This site on a Streptomyces resolvase/invertase-type recombinase catalytic domain-containing protein poses a problem of mixed chemistry. Acidic and basic side chains lie among hydrophobic ones across helices, strands and loops, so a binder has to cover nonpolar surface while accommodating charges of both signs. The starting binder was a 122-residue nanobody.

Target sequence: MRPPSGTPLAFIYDRCATDRKVILRLRLDACRAQAEELGWEIAGEWVDDGDNALTNDRRPAFDSMCDVMAEYGRARLVLCLVHDWDRIARDGIASSVLRRRVMLAGGHCETASGESDDHAPGALATPSVRVP

Starting nanobody: QVQLVESGGGLVQAGGSLRLSCAASGLTISSYALGWFRQAPGKEREFVAAITRVDITNYADSVKGRFTISRDNSKNTQYLQMNSLKPEDTAVYYCAAAKYISPDFEDEVDYWGQGTQVTVSS

This is the structural model for those sequences.
Amino acid sequence: MRPPSGTPLAFIYDRCATDRKVILRLRLDACRAQAEELGWEIAGEWVDDGDNALTNDRRPAFDSMCDVMAEYGRARLVLCLVHDWDRIARDGIASSVLRRRVMLAGGHCETASGESDDHAPGALATPSVRVP
Amino acid sequence: QVQLVESGGGLVQAGGSLRLSCAASGLTISSYALGWFRQAPGKEREFVAAITRVDITNYADSVKGRFTISRDNSKNTQYLQMNSLKPEDTAVYYCAAAKYISPDFEDEVDYWGQGTQVTVSS
């Protein structure tokens, strides 16, 4: 049984290396559309751009998103919604670390195509392997 | 007729504080994401802060820790508390309402206020 509200809070995350605003808009639109299709409430959008989008260890927007998720996750279902797993990280070890931070904040990660990591703690989604 | 009217701008010394208000009429703010943008002379308008329908906030890095967005649905008004002001904060500040308030896509804003001038002298 879900919390009294019954509506998950989707925290949309993206990272967008240097001046790729057209692609960023498309990815955010896809996340918004998925949340609307599933009846999720959108908590907000966090985007790491420029130099912050290029590293795995300096992600101020991701850090801020996790802090807010931890605050709301005590009472609400929270999840991190990304367009694709590369928005988190392309490197499998970095991806596992960042997804674990979302789990420690009380949530899990989903993609705009419906992939989810909430059933396999520690399982890594590489570009060639996804859980349907 | 929807109107968003900012107030509270003015001249302030560096290190000082101002509180901007944005009163709405013709819409019920509890149904919207709300935000603030600013435009300095000779620059493009930039995102400052947003608050969602569920009261989750987001801030531009340049103002994080100094500015606080809030809303009072009973007064149909949103606020921007600006502390530790710097000369770089000098701009016209615009309030906004939309389904989404995105740092990168101000063309998604449904309603804009007229703007209020904030000037921070050194």

All structures and effects on binding were computed, not measured, and reflect how a structure prediction model judged the interface. Residues are numbered sequentially along each chain, not by an antibody scheme.

In the starting model, the nanobody's CDR2 lay against the target's strands and an adjoining loop, while CDR3 mainly faced helical surface. Each round made one mutation in the current lead, the best design up to that point.

## Round 1: Tyr100 to His

In the binder's CDR3, Tyr100 rested against the target's Arg32 and Ile42 and hydrogen-bonded to Glu36. Swapped into the starting design, histidine impaired predicted binding and was not kept.

His100 still met Arg32 but lost Ile42 and the bond to Glu36. The smaller ring probably could not span the distance that tyrosine and its hydroxyl had covered.

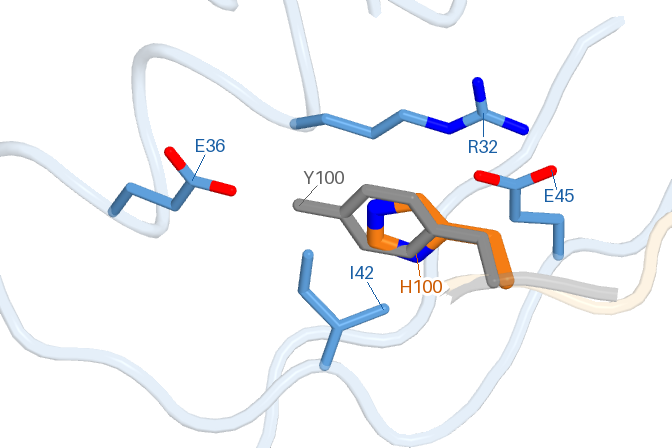
Tyr100 to His, with the old side chain in gray, the new one in orange, and target residues Arg32, Glu36, Ile42 and Glu45 in blue. In every panel, a dashed line is a polar contact in that particular model; the text counts only contacts that most of the models share.

## Round 2: Thr57 to Tyr

Thr57, in CDR2, only grazed the target's Trp46. The tyrosine variant was predicted to be a weaker binder than the current lead, so threonine stayed.

The model could not place this variant reliably, leaving no new contacts to interpret. A bulky ring may have disturbed the loop, but that is conjecture.

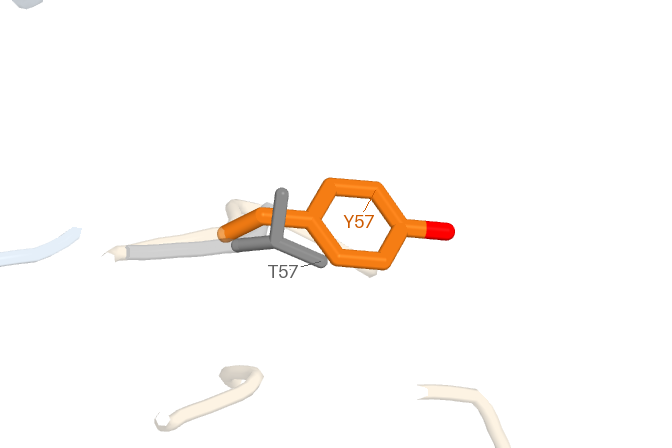
Thr57 to Tyr, with the variant laid onto the earlier design's pose.

## Round 3: Pro103 to Arg

Pro103, in CDR3, had no consistent contact with the target. Once arginine was introduced, the nanobody became a tighter binder in the prediction, and this variant became the current lead.

Arg103 found no regular partner either. Elsewhere, binder Asn58 lost its hydrogen bond to the backbone of target Glu45, and binder Asp104 came away from target Leu24. The contacts do not explain the gain, though removing proline's backbone constraint may have let the loop settle differently.

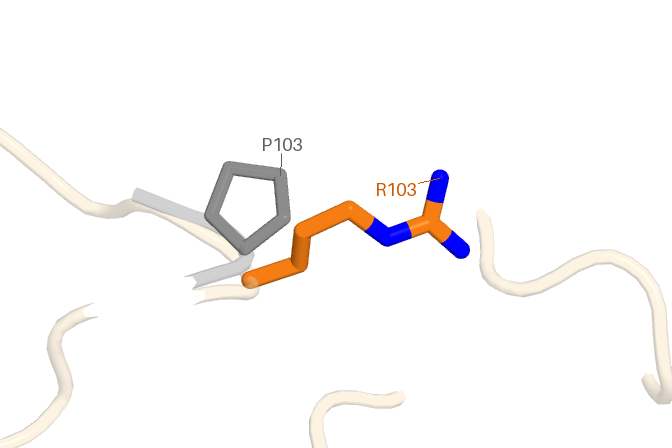
Pro103 to Arg, with no target residue close enough to be drawn.

## Round 4: Ile56 to Leu

Ile56 of CDR2 sat in a hydrophobic patch formed by the target's Phe11, Ala43, Trp46, Val68 and Tyr72. With leucine there, the modelled grip on the target was far looser than before, and the mutation was dropped.

Leu56 touched the same residues, so no missing partner accounted for the loss. The two side chains are equal in size but branch at different carbons, which suggests that the patch was sensitive to exact shape.

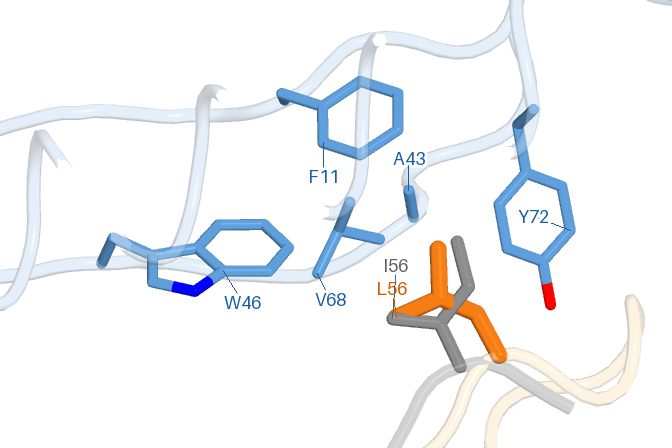
Ile56 to Leu among target residues Phe11, Ala43, Trp46, Val68 and Tyr72.

## Round 5: Asp107 to Ala

Asp107, in CDR3, formed a salt bridge with Arg25 on the target's helical surface. The prediction was that, should alanine replace it, recognition of the target would deteriorate sharply. Aspartate was retained.

No dependable binding geometry emerged for the variant. Alanine cannot pair with arginine, so the missing salt bridge was the likely cause, even though binder Glu108 also engaged Arg25 in the current lead.

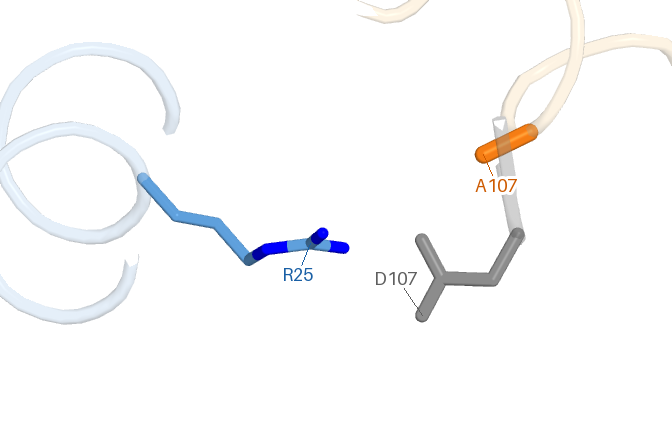
Asp107 to Ala beside target Arg25.

## Round 6: Phe105 to Ile

The ring of Phe105, in CDR3, lay across the target's helical residues Lys21, Leu24, Arg25 and Leu28. The change to isoleucine seemed to hurt predicted binding badly and was set aside.

Ile105 kept Leu24, Arg25 and Leu28 but no longer reached Lys21, which also lost its salt bridge to binder Asp104. In CDR2, Thr52 lost a hydrogen bond to the backbone of target Ala43, and Val54 left target Leu9. A flat ring probably covered the leucines and the nonpolar stems of lysine and arginine better than a short, branched chain could.

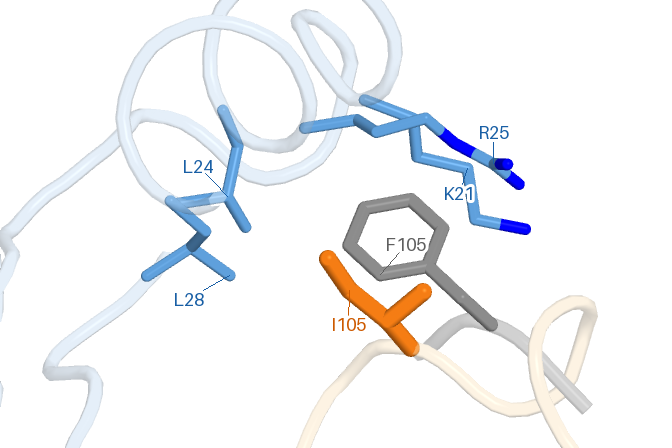
Phe105 to Ile with target residues Lys21, Leu24, Arg25 and Leu28.

## Round 7: Phe105 to Trp

Binder Phe105, on the same patch running from target Lys21 to Leu28, was next mutated to tryptophan. Placed in the current lead, this mutation severely impaired computed binding and was not carried forward.

The model found no trustworthy arrangement for the complex. Aromatic character alone was evidently insufficient, and the fused rings may have been too large for the available space.

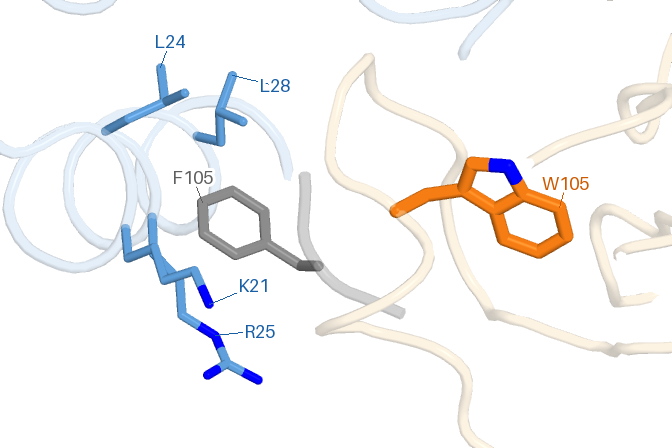
Phe105 to Trp with target residues Lys21, Leu24, Arg25 and Leu28.

## Round 8: Ile56 to Ala

This mutation left only a methyl group where binder Ile56 had met the target's Phe11, Ala43, Trp46, Val68 and Tyr72. The alanine variant was computed to bind more weakly than the current lead, which stayed unchanged.

Ala56 reached only Trp46, and binder Val54 lost contact with target Glu41. Leaving the patch underfilled was the likely cost. The penalty was milder than with leucine, hinting that ill-fitting bulk could be worse here than missing bulk.

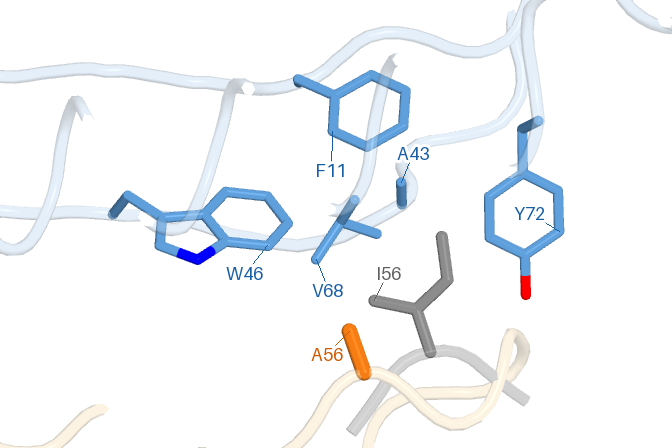
Ile56 to Ala among target residues Phe11, Ala43, Trp46, Val68 and Tyr72.

## Round 9: Tyr100 to Asp

Binder Tyr100 leaned on the target's Arg32 and Ile42 while bonding to Glu36. Once aspartate took its place, the nanobody became a much weaker binder in the model, and tyrosine was kept.

The variant's position on the target was uncertain. Aspartate might in principle pair with Arg32, but it lacks the ring's surface and reach, and its charge may have been repelled by Glu36.

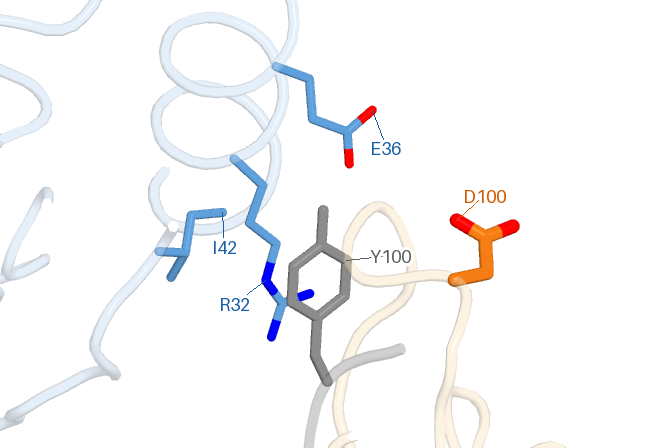
Tyr100 to Asp, laid onto the earlier design's pose, with target residues Arg32, Glu36 and Ile42.

## Round 10: Phe105 to Val

Valine replaced the binder ring that covered the target's Lys21, Leu24, Arg25 and Leu28. The variant's predicted hold on the target was much looser than before, and it was discarded.

Val105 only brushed Leu24 and Leu28, and the nanobody shifted on the target. Binder Thr52 lost its bond to the target's Ala43 backbone, while binder Val54 and Ile56 lost target Leu9 and Phe11, respectively. These distant losses suggest that Phe105 helped to seat the whole nanobody.

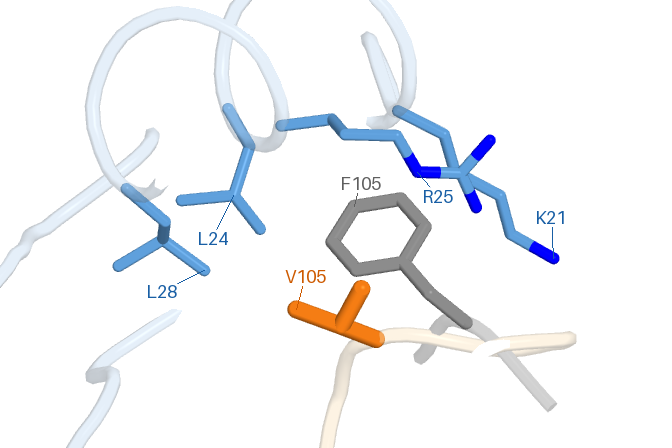
Phe105 to Val with target residues Lys21, Leu24, Arg25 and Leu28.

## Round 11: Asn58 to Gln

Asn58, in CDR2, had made only glancing contact with target Glu45 since round 3. With glutamine in its place, recognition of the target was predicted to improve. Gln58 joined Arg103 in the current lead.

Gln58 hydrogen-bonded to the backbone of Glu45 and rested against target Trp46. Its extra methylene probably gave the same amide chemistry enough reach to regain the bond to this strand.

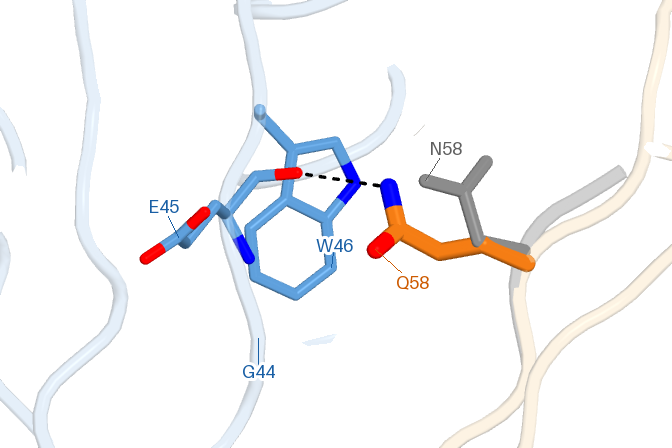
Asn58 to Gln beside target residues Gly44, Glu45 and Trp46.

## Round 12: Tyr100 to Lys

Lysine put a positive charge where binder Tyr100 had contacted the target's Arg32, Ile42 and Glu36. The change appeared to do great harm to computed binding and was not adopted.

The model did not settle on a reliable complex. Any attraction to Glu36 may have been offset by nearby Arg32. Since histidine and aspartate had also fallen short, the position seemed to need tyrosine's combination of a broad ring and a distant hydroxyl.

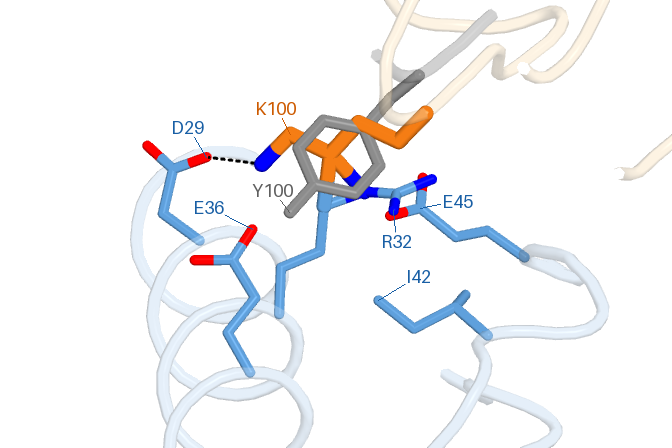
Tyr100 to Lys with target residues Asp29, Arg32, Glu36, Ile42 and Glu45.

## Round 13: Ile56 to Ser

A small polar side chain replaced binder Ile56 amid the target's Phe11, Ala43, Trp46, Val68 and Tyr72. Swapped into the current lead, serine greatly impaired predicted binding, so isoleucine remained.

Ser56 hydrogen-bonded to the backbone of Ala43 but gave up the hydrophobic packing, and binder Glu108 lost its salt bridge to target Arg25. The new bond apparently could not compensate for leaving the nonpolar patch uncovered.

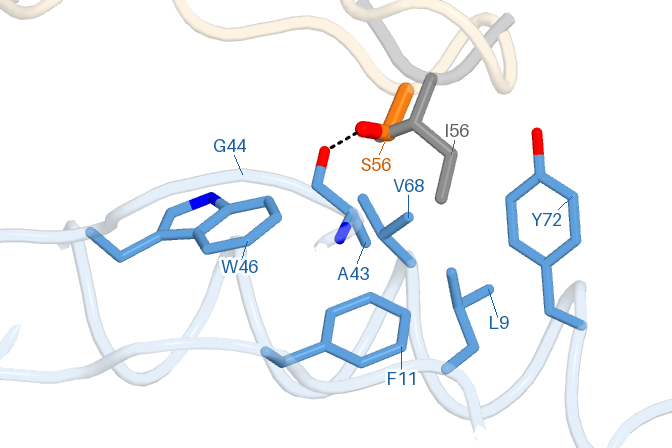
Ile56 to Ser with target residues including Phe11, Ala43, Trp46, Val68 and Tyr72.

## Round 14: Asp104 to Tyr

Asp104, in CDR3, held its negative charge close to that of the target's Asp49. The tyrosine variant was predicted to be a stronger binder than the current lead and replaced it, carrying Arg103 and Gln58 along.

Tyr104 lay against the target's Lys21, Leu24, Val47 and Asp49 and hydrogen-bonded to Asp49. The gain plausibly came from exchanging repulsion for a hydrogen bond while adding a ring between helix and strand. This round could not separate those contributions.

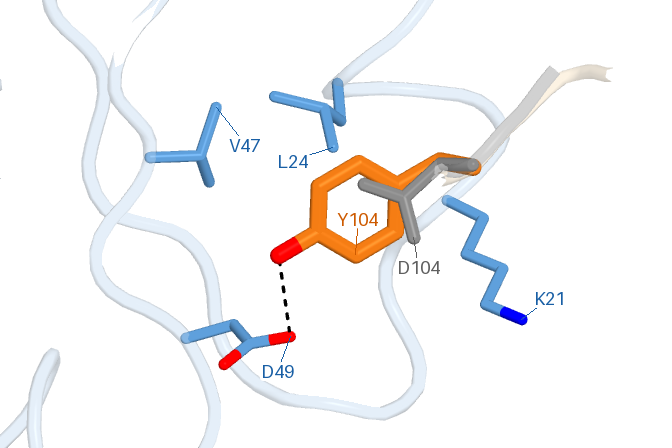
Asp104 to Tyr with target residues Lys21, Leu24, Val47 and Asp49.

## Round 15: Ala98 to Gly

Ala98, near the start of CDR3, had no persistent target contact. With glycine introduced, the nanobody was modelled as neither a tighter nor a weaker binder, and alanine stayed.

Gly98 likewise had no partner, although binder Tyr100 lost its hydrogen bond to target Glu36. That bond alone may therefore not explain the preference for tyrosine at position 100.

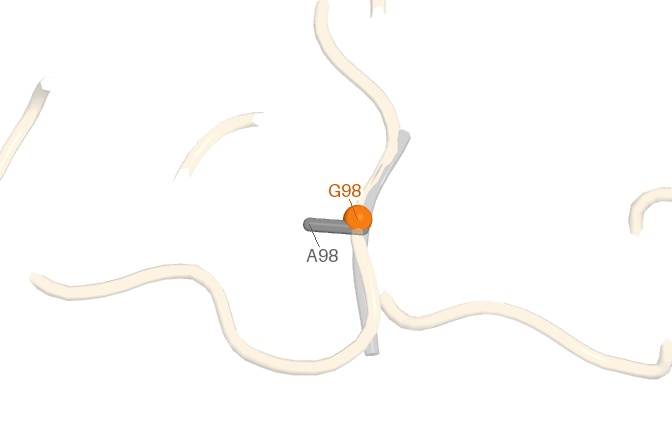
Ala98 to Gly, with no target residue near enough to be drawn.

## Round 16: Asp55 to Gly

Asp55, in CDR2, just skimmed the target's Tyr72. The glycine variant's computed grip was about the same as before, and the current lead was left as it was.

Gly55 made similarly marginal contact with Tyr72. The aspartate side chain probably contributed little, despite being next to the sensitive binder residue Ile56.

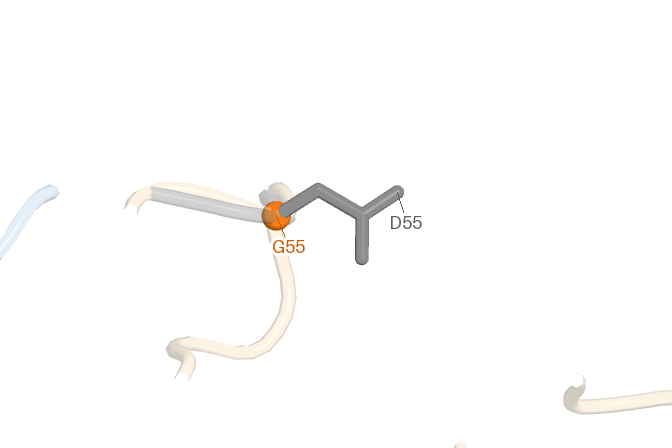
Asp55 to Gly, with no target residue close enough to be shown.

## Round 17: Phe105 to Leu

In the current lead, binder Phe105 rested on the target's Lys21, Leu24 and Arg25. Recognition of the target was predicted to deteriorate with leucine, and phenylalanine was kept.

Leu105 retained only Arg25. Binder Gln58 regained contact with target Trp46, which had lapsed in the current lead, and binder Tyr104 added a hydrogen bond to the backbone of target Val47. Those gains apparently did not offset the loss of the ring's coverage.

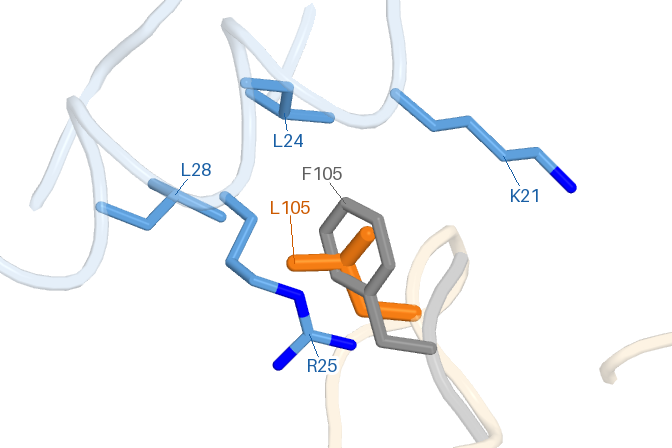
Phe105 to Leu with target residues Lys21, Leu24, Arg25 and Leu28.

## The resulting design

The best design was the lead from round 14, combining Asn58 to Gln, Pro103 to Arg and Asp104 to Tyr. It was predicted to bind far better than the starting nanobody, and its interface was modelled with confidence.

Final nanobody: QVQLVESGGGLVQAGGSLRLSCAASGLTISSYALGWFRQAPGKEREFVAAITRVDITQYADSVKGRFTISRDNSKNTQYLQMNSLKPEDTAVYYCAAAKYISRYFEDEVDYWGQGTQVTVSS

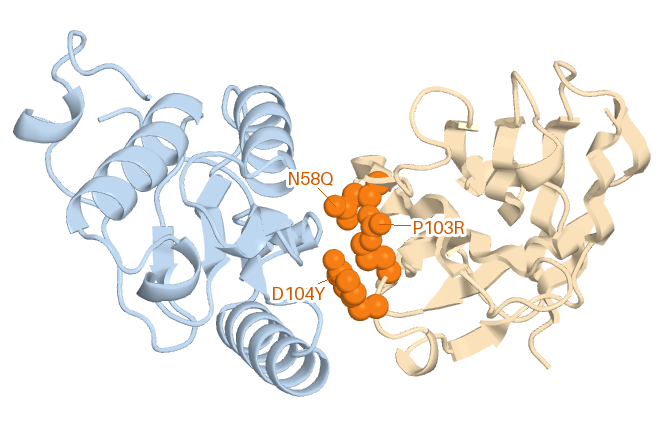
The whole final complex, with the target in pale blue, the binder in pale orange and the side chains that differ from the start as orange spheres.

## What the target wants from a binder

The predictions favored closely fitted side chains at the core of the interface: isoleucine at binder position 56 for the patch around target Phe11 and Trp46, phenylalanine at 105 for the helical surface around Leu24, and tyrosine at 100 against Arg32 and Ile42. They also favored tyrosine at 104 beside target Asp49, glutamine at 58 to reach the Glu45 backbone, and aspartate at 107 to pair with Arg25. Arginine was preferred to proline at 103, for reasons the contacts did not reveal.

Other modelled salt bridges joined binder Arg53 to target Glu41, binder Lys99 to target Glu36, and binder Glu108 to target Arg25 and Arg32. These binder positions went untested, as did the contacting residues Thr52 and Val54.

The predictions argued against shrinking or reshaping Ile56, replacing Phe105 with an aliphatic chain or a larger ring, and exchanging Tyr100 for histidine or a charged residue. They also disfavored tyrosine at 57, removing the acid at 107, and leaving an acid at 104. Glycine at 55 or 98 was tolerated but offered no predicted benefit.